# A minibinder against a Rap1a immunity protein

We begin with a 65-residue, four-helix minibinder that lays its fourth helix against the target, a Rap1a immunity protein domain-containing protein from Sphingomonas.

The target: MIGLMMLLAAESATFMNGQDLYALCKGDESERLQCLRYVEGAADGIAVTQWSNRRNVRQVCIPTKATIKKLAAVTVKYMNKHPEDRDRQGSIIVLRAFKKAYPCRK

The starting binder: SDEEIIKEAGAYSVKSEEFLELLAKLLLKNGIDEKEVKELVEFAKKNPAFAESVFAYLQELAKES

I label target residues as such, and all others are the binder's. A49, F50, S53, V54 and Y57 follow the target helix running from Y38 to Q50. V14, F19, E52 and F55 gather around target F15, while the loop carrying G31 reaches target R54. All the structures and binding effects here are computed, not measured.

Each variant is built on, and compared with, the best design so far, which I call the reference.

## The rim of the interface

Take E18K first. E18, on helix 2, has no lasting contact with the target. Relative to the reference, the substitution is predicted to disfavor complex formation. The lysine finds no partner either, and S13 loses its hydrogen bond to the backbone of target A13, so the effect may be indirect.

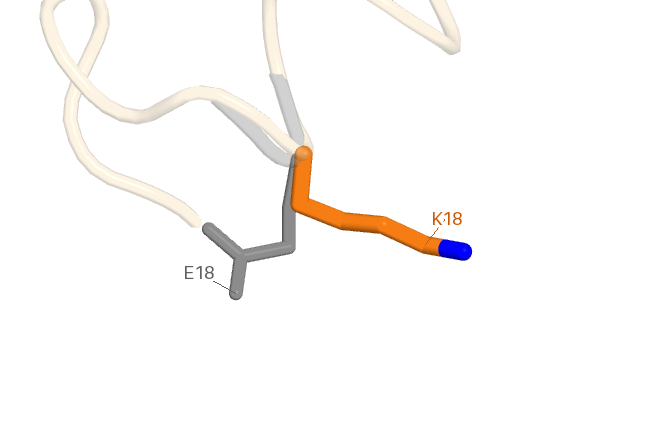
E18K, with the old binder overlaid on the new pose, the old side chain gray and the new orange; target residues, blue in other close-ups, are too distant to appear. Each close-up shows one of several predicted models, with close polar atoms joined by dashes; only those that persist from model to model count as bonds in the text.

Now consider E36L with A56F. E36 grazes target S52, and A56 rests against target S91 and I92. According to the prediction, this variant binds worse than the reference. No reliable pose emerges. A phenyl ring may not fit the alanine's space, though either substitution could be responsible.

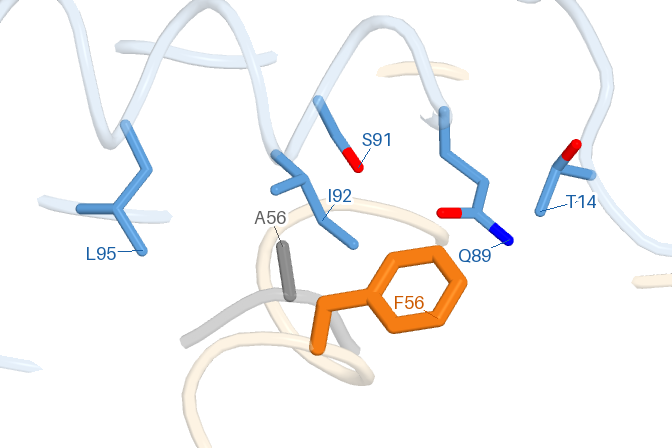
A56F beside target S91, I92 and L95.

E60S replaces a glutamate that touches target L95 and forms a salt bridge with target K99. By the model's reckoning, the variant binds about as well as the reference, which stays. The serine hydrogen-bonds to target Q59 and K99, perhaps offsetting the lost charge pair.

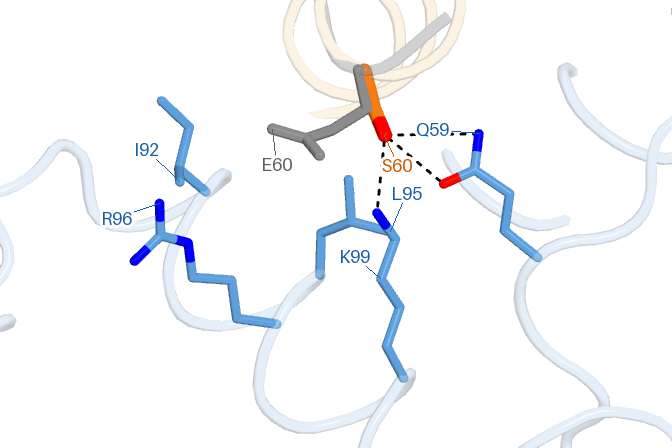
E60S with target Q59, L95 and K99.

Next come I5L and K63E. I5 has no steady target contact, while K63 sits near target R96, another positive charge. The pair versus the reference: stronger predicted binding, so we keep both. L5 stays out of the interface, and E63 forms a salt bridge with target R96. Turning repulsion into attraction is the likely reason, although K63E is not tested alone.

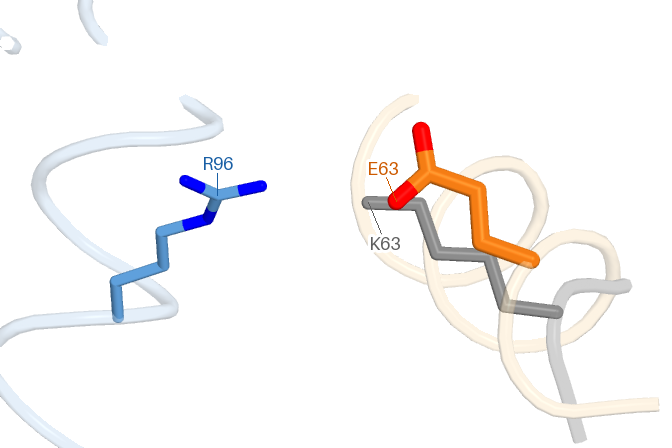
K63E beside target R96.

F43K changes a helix 3 phenylalanine that has no stable partner on the target. Introduced into this binder, it is predicted to improve binding, and it joins the reference. The lysine only brushes target V48, which explains little. The benefit may arise elsewhere: the Y57 backbone now hydrogen-bonds to target Q59, and E60 leans on target R96.

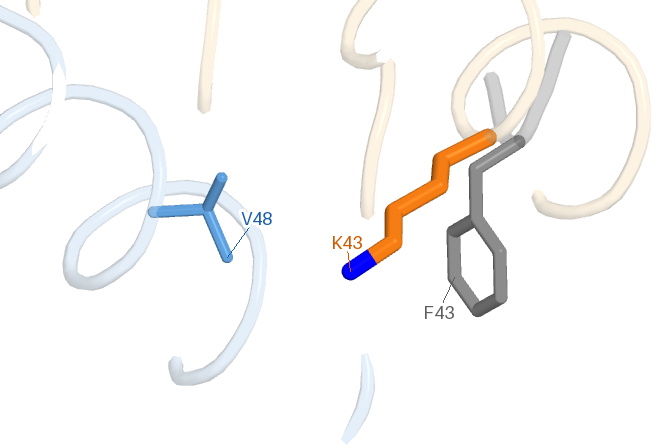
F43K near target V48.

## The central face of helix 4

E52Q and S53L alter two neighbors. E52 lies against target F15 and hydrogen-bonds with target M16, Y38 and S91; S53 hydrogen-bonds to the target backbone at A42 and I46. In summary, the prediction is a large setback. The model cannot place this binder with confidence. Leucine plausibly crowds the closely apposed helices, and the glutamine may also disturb the hydrogen bonding.

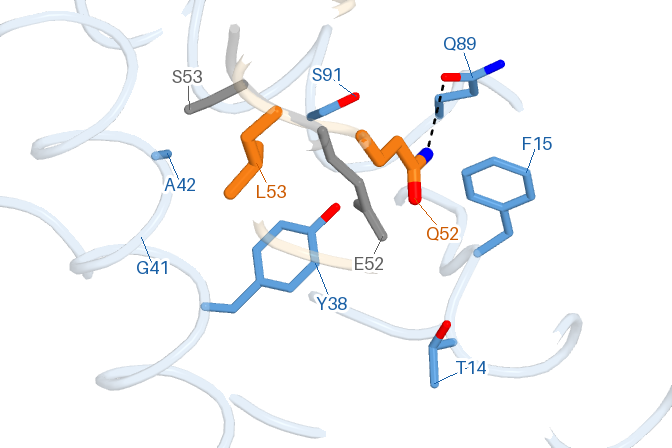
E52Q and S53L among target F15, Y38, A42 and S91.

In D33Q with Y57T, we replace an aspartate skimming target R54 and a tyrosine that lies across target T49, Q50 and Q59 and hydrogen-bonds to the backbone of target V57. Compared with the reference, the pair seems to strongly disfavor the modelled complex. Q33 holds no steady contact, and T57 reaches only target T49. Threonine probably cannot cover the surface that the ring spans.

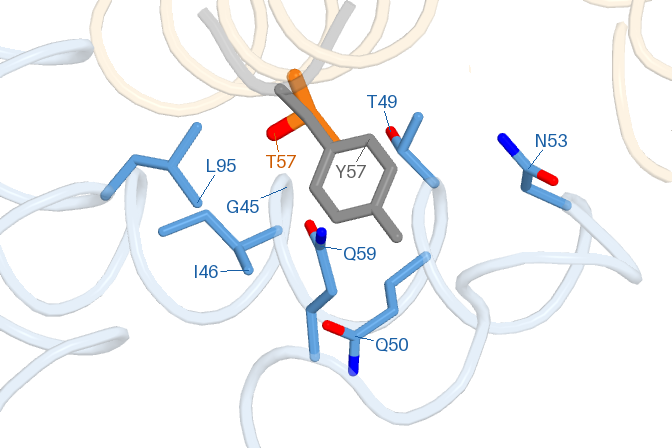
Y57T with target T49, Q50 and Q59.

Then we have K15E with S53G. K15 is a loop residue without a regular target contact, and S53 presses against target A42 and I46. The prediction has this variant binding better than the reference, so both substitutions carry forward. E15 remains unengaged, and G53 lightly touches target A42, G45, I46 and S91. New hydrogen bonds link the backbones of G31 and target R54, Y57 with target N53, and binder Q59 with target Q89. Removing the side chain may let the helices settle together, though the charge reversal could contribute.

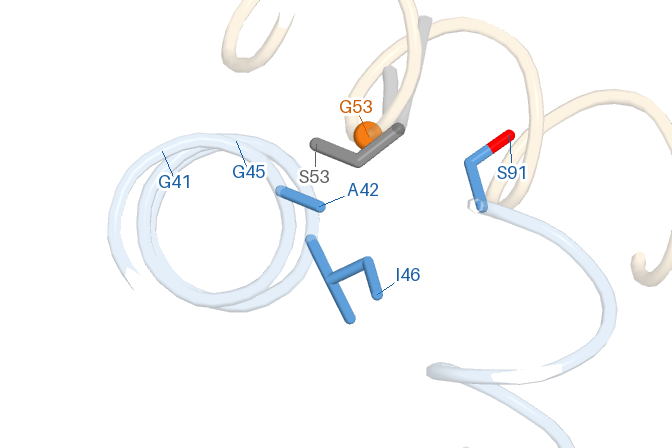
S53G facing target A42, G45, I46 and S91.

F50P removes an aromatic ring lying over target D44, G45 and V48. By the model's reckoning, this is a much weaker binder than the reference. Proline contacts only target G41, and the hydrogen bonds to target N53, R54 and R55 disappear. Besides covering less surface, proline lacks a backbone NH and may distort the start of helix 4.

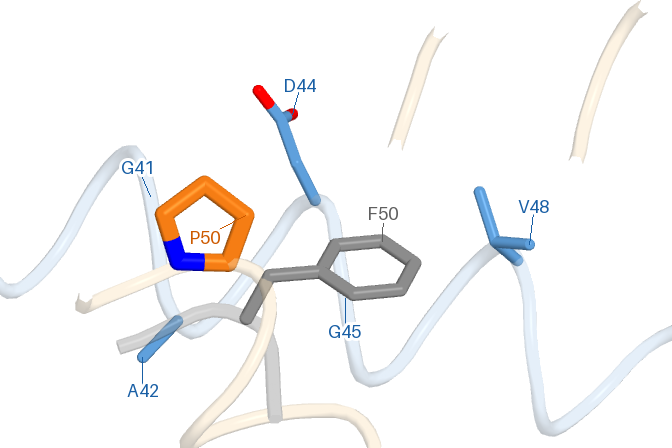
F50P with target G41, D44, G45 and V48.

V54Y comes with Y57S. V54 sits on target G45 and T49, next to the broad patch that Y57 covers. This pair versus the reference: far weaker, as computed. The binder adopts a different pose, with Y54 over target G41, D44, G45 and V48, and S57 on target G45. Adding bulk in one place while removing it in another probably spoils the original fit.

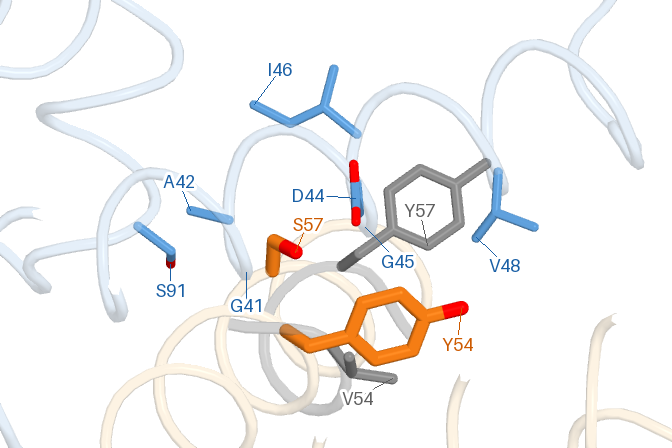
V54Y and Y57S near target G41, D44, G45 and V48, with the old binder overlaid on the new pose.

With A56N and L61K, we change the alanine against target S91 and I92 and a leucine against target V57. Placed in this binder, they are expected to impair binding severely. There is no trustworthy pose to inspect, but both put polar groups where nonpolar side chains were packed, which may be costly.

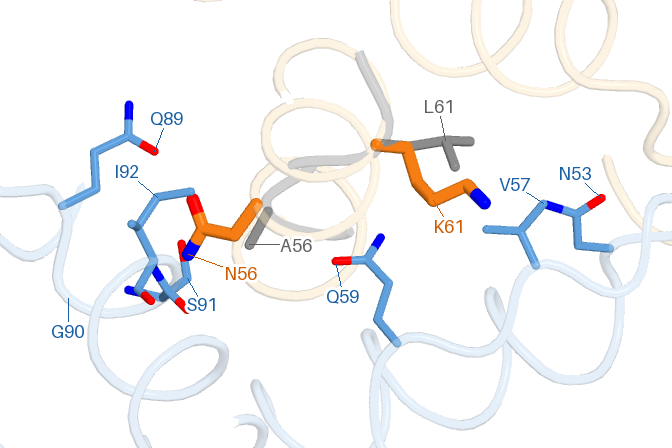
A56N and L61K, overlaid on the earlier pose, near target V57, S91 and I92.

E15V and A49L replace the unengaged loop glutamate and an alanine tucked against target Y38 and G41. The computed verdict is a setback. L49 keeps the same partners, while V15 takes up contact with target F15 and V14 loses it. Backbone hydrogen bonds to target R54 and R55 also go, suggesting that one or both substitutions nudge the binder out of position.

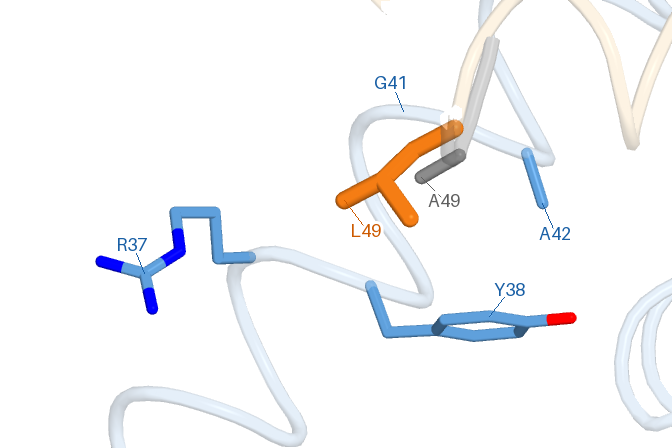
A49L against target Y38 and G41.

E15P with G53E changes that loop position again, along with the glycine just touching target A42, G45, I46 and S91. Relative to the reference, the prediction strongly disfavors complex formation. No convincing pose is found. Glutamate at 53, like leucine earlier, probably lacks room, although proline could also reshape the loop.

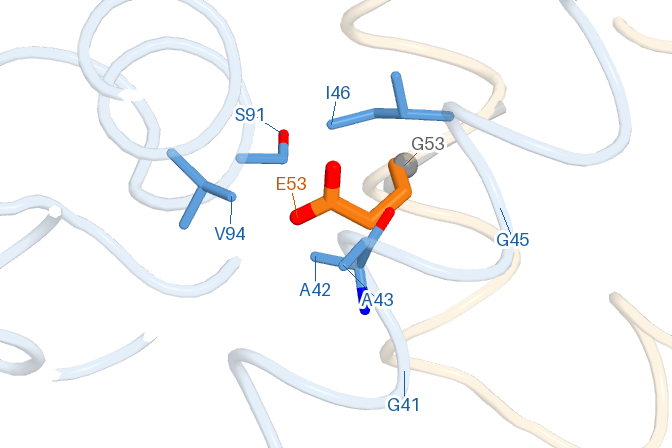
G53E, overlaid on the earlier pose, among target A42, G45, I46 and S91.

F50Q and V54I revisit the ring over target D44, G45 and V48 and the valine on target G45 and T49. According to the prediction, this variant binds much like the reference, which we retain. The glutamine touches target G41 and hydrogen-bonds to target D44, perhaps compensating for the ring. Isoleucine, branched and nonpolar like valine, preserves its contacts.

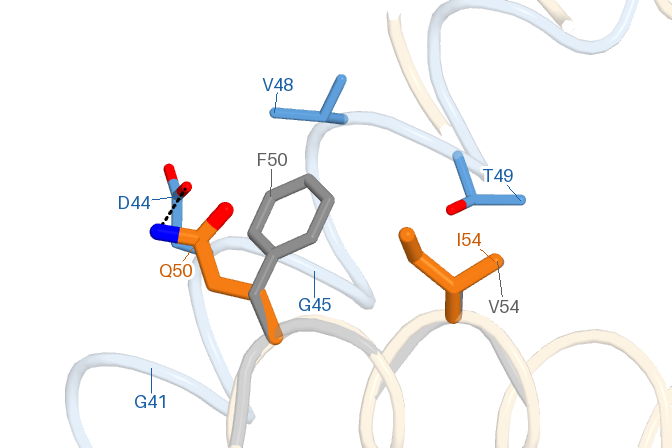
F50Q and V54I with target G41, D44, G45 and T49.

## The glycine loop and the nonpolar patches

Turn to G31L with E36M. G31 makes a backbone-to-backbone hydrogen bond with target R54, and E36 rests on target S52. The model rates this a far weaker binder than the reference. L31 now meets target R55 and M36 meets target V48, while V14 and F19 let go of target F15. The loop may depend on a conformation that glycine adopts more easily.

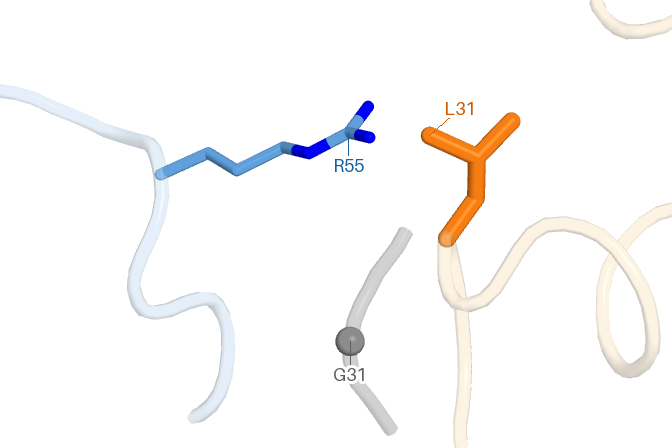
G31L beside target R55, with the old binder overlaid on the new pose.

V54N and F55N replace the valine on target G45 and T49 and a phenylalanine against target F15. Against the reference, predicted binding is much weaker. N54 hydrogen-bonds to target T49 and the backbone of target G45, and N55 still touches target F15. Those bonds probably fail to repay the cost of stripping water from the amides and giving up nonpolar packing.

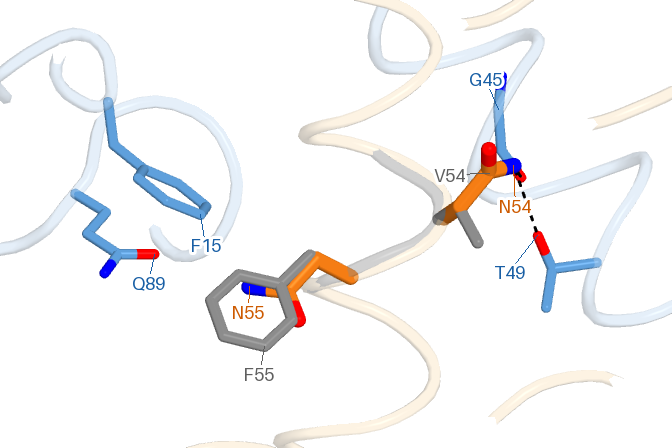
V54N and F55N with target F15, G45 and T49.

In F19W with L40V, the old residues contact target F15 and target V48 and T49, respectively. Introduced together, these substitutions greatly impair modelled binding. W19 still meets target F15, but V40 scarcely reaches target V48, and backbone hydrogen bonds to target R54 and R55 are lost. Valine may be too short, or tryptophan's bulk may shift the helices.

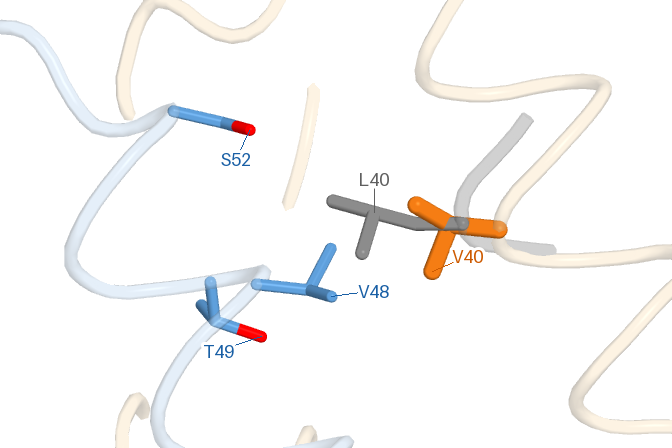
L40V near target V48, T49 and S52.

G31W and A56S replace the glycine bonded to target R54 and the alanine on target S91 and I92. In sum, the model predicts a major setback. The pose is too uncertain to supply an explanation, though every variant altering either small residue fares worse, which suggests little tolerance at these sites.

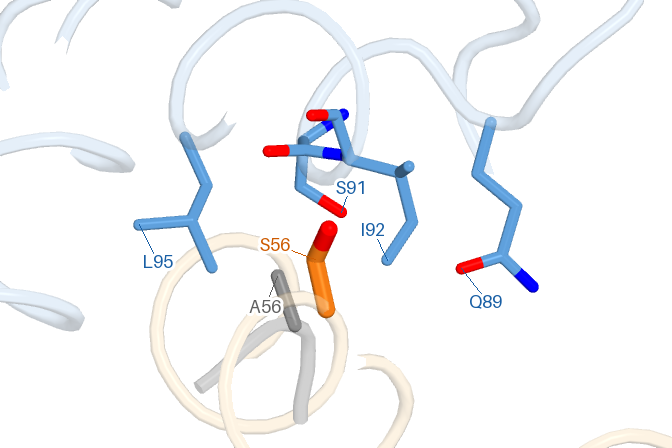
A56S, overlaid on the earlier pose, near target S91 and I92.

## The whole interface

The best design overall carries I5L, K15E, F43K, S53G and K63E, and is predicted to bind far better than the start, with a confidently modelled interface.

Its sequence: SDEELIKEAGAYSVESEEFLELLAKLLLKNGIDEKEVKELVEKAKKNPAFAEGVFAYLQELAEES

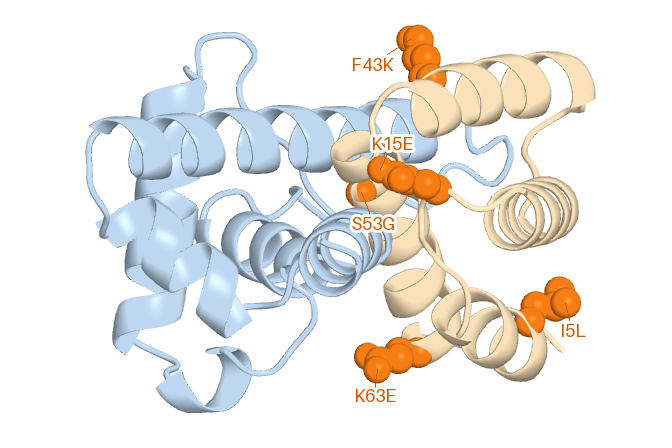
The final complex, with the target pale blue, the binder pale orange and the side chains that differ from the start as orange spheres.

So what does this target want? Most substitutions come in pairs, so the preferences of single positions are inferences. The predictions favor a fourth helix that fits closely, with small residues at 49, 53 and 56, glycine being the choice at 53. Around them they favor a branched nonpolar side chain at 54, phenylalanine at 55 against target F15, and tyrosine at 57 across target T49, Q50 and Q59. The best design also keeps the hydrogen-bonding E52. Position 50 takes phenylalanine, or glutamine when paired with isoleucine at 54.

Toward the edges, the predictions favor glycine at 31 beside target R54, leucine at 40 reaching target V48 and T49, and acidic residues facing target R96 and K99, although serine serves about as well at 60. They argue against bulk at the small positions, proline at 50, asparagines at 54 and 55, a short side chain at 57, and positive charge beside target R96.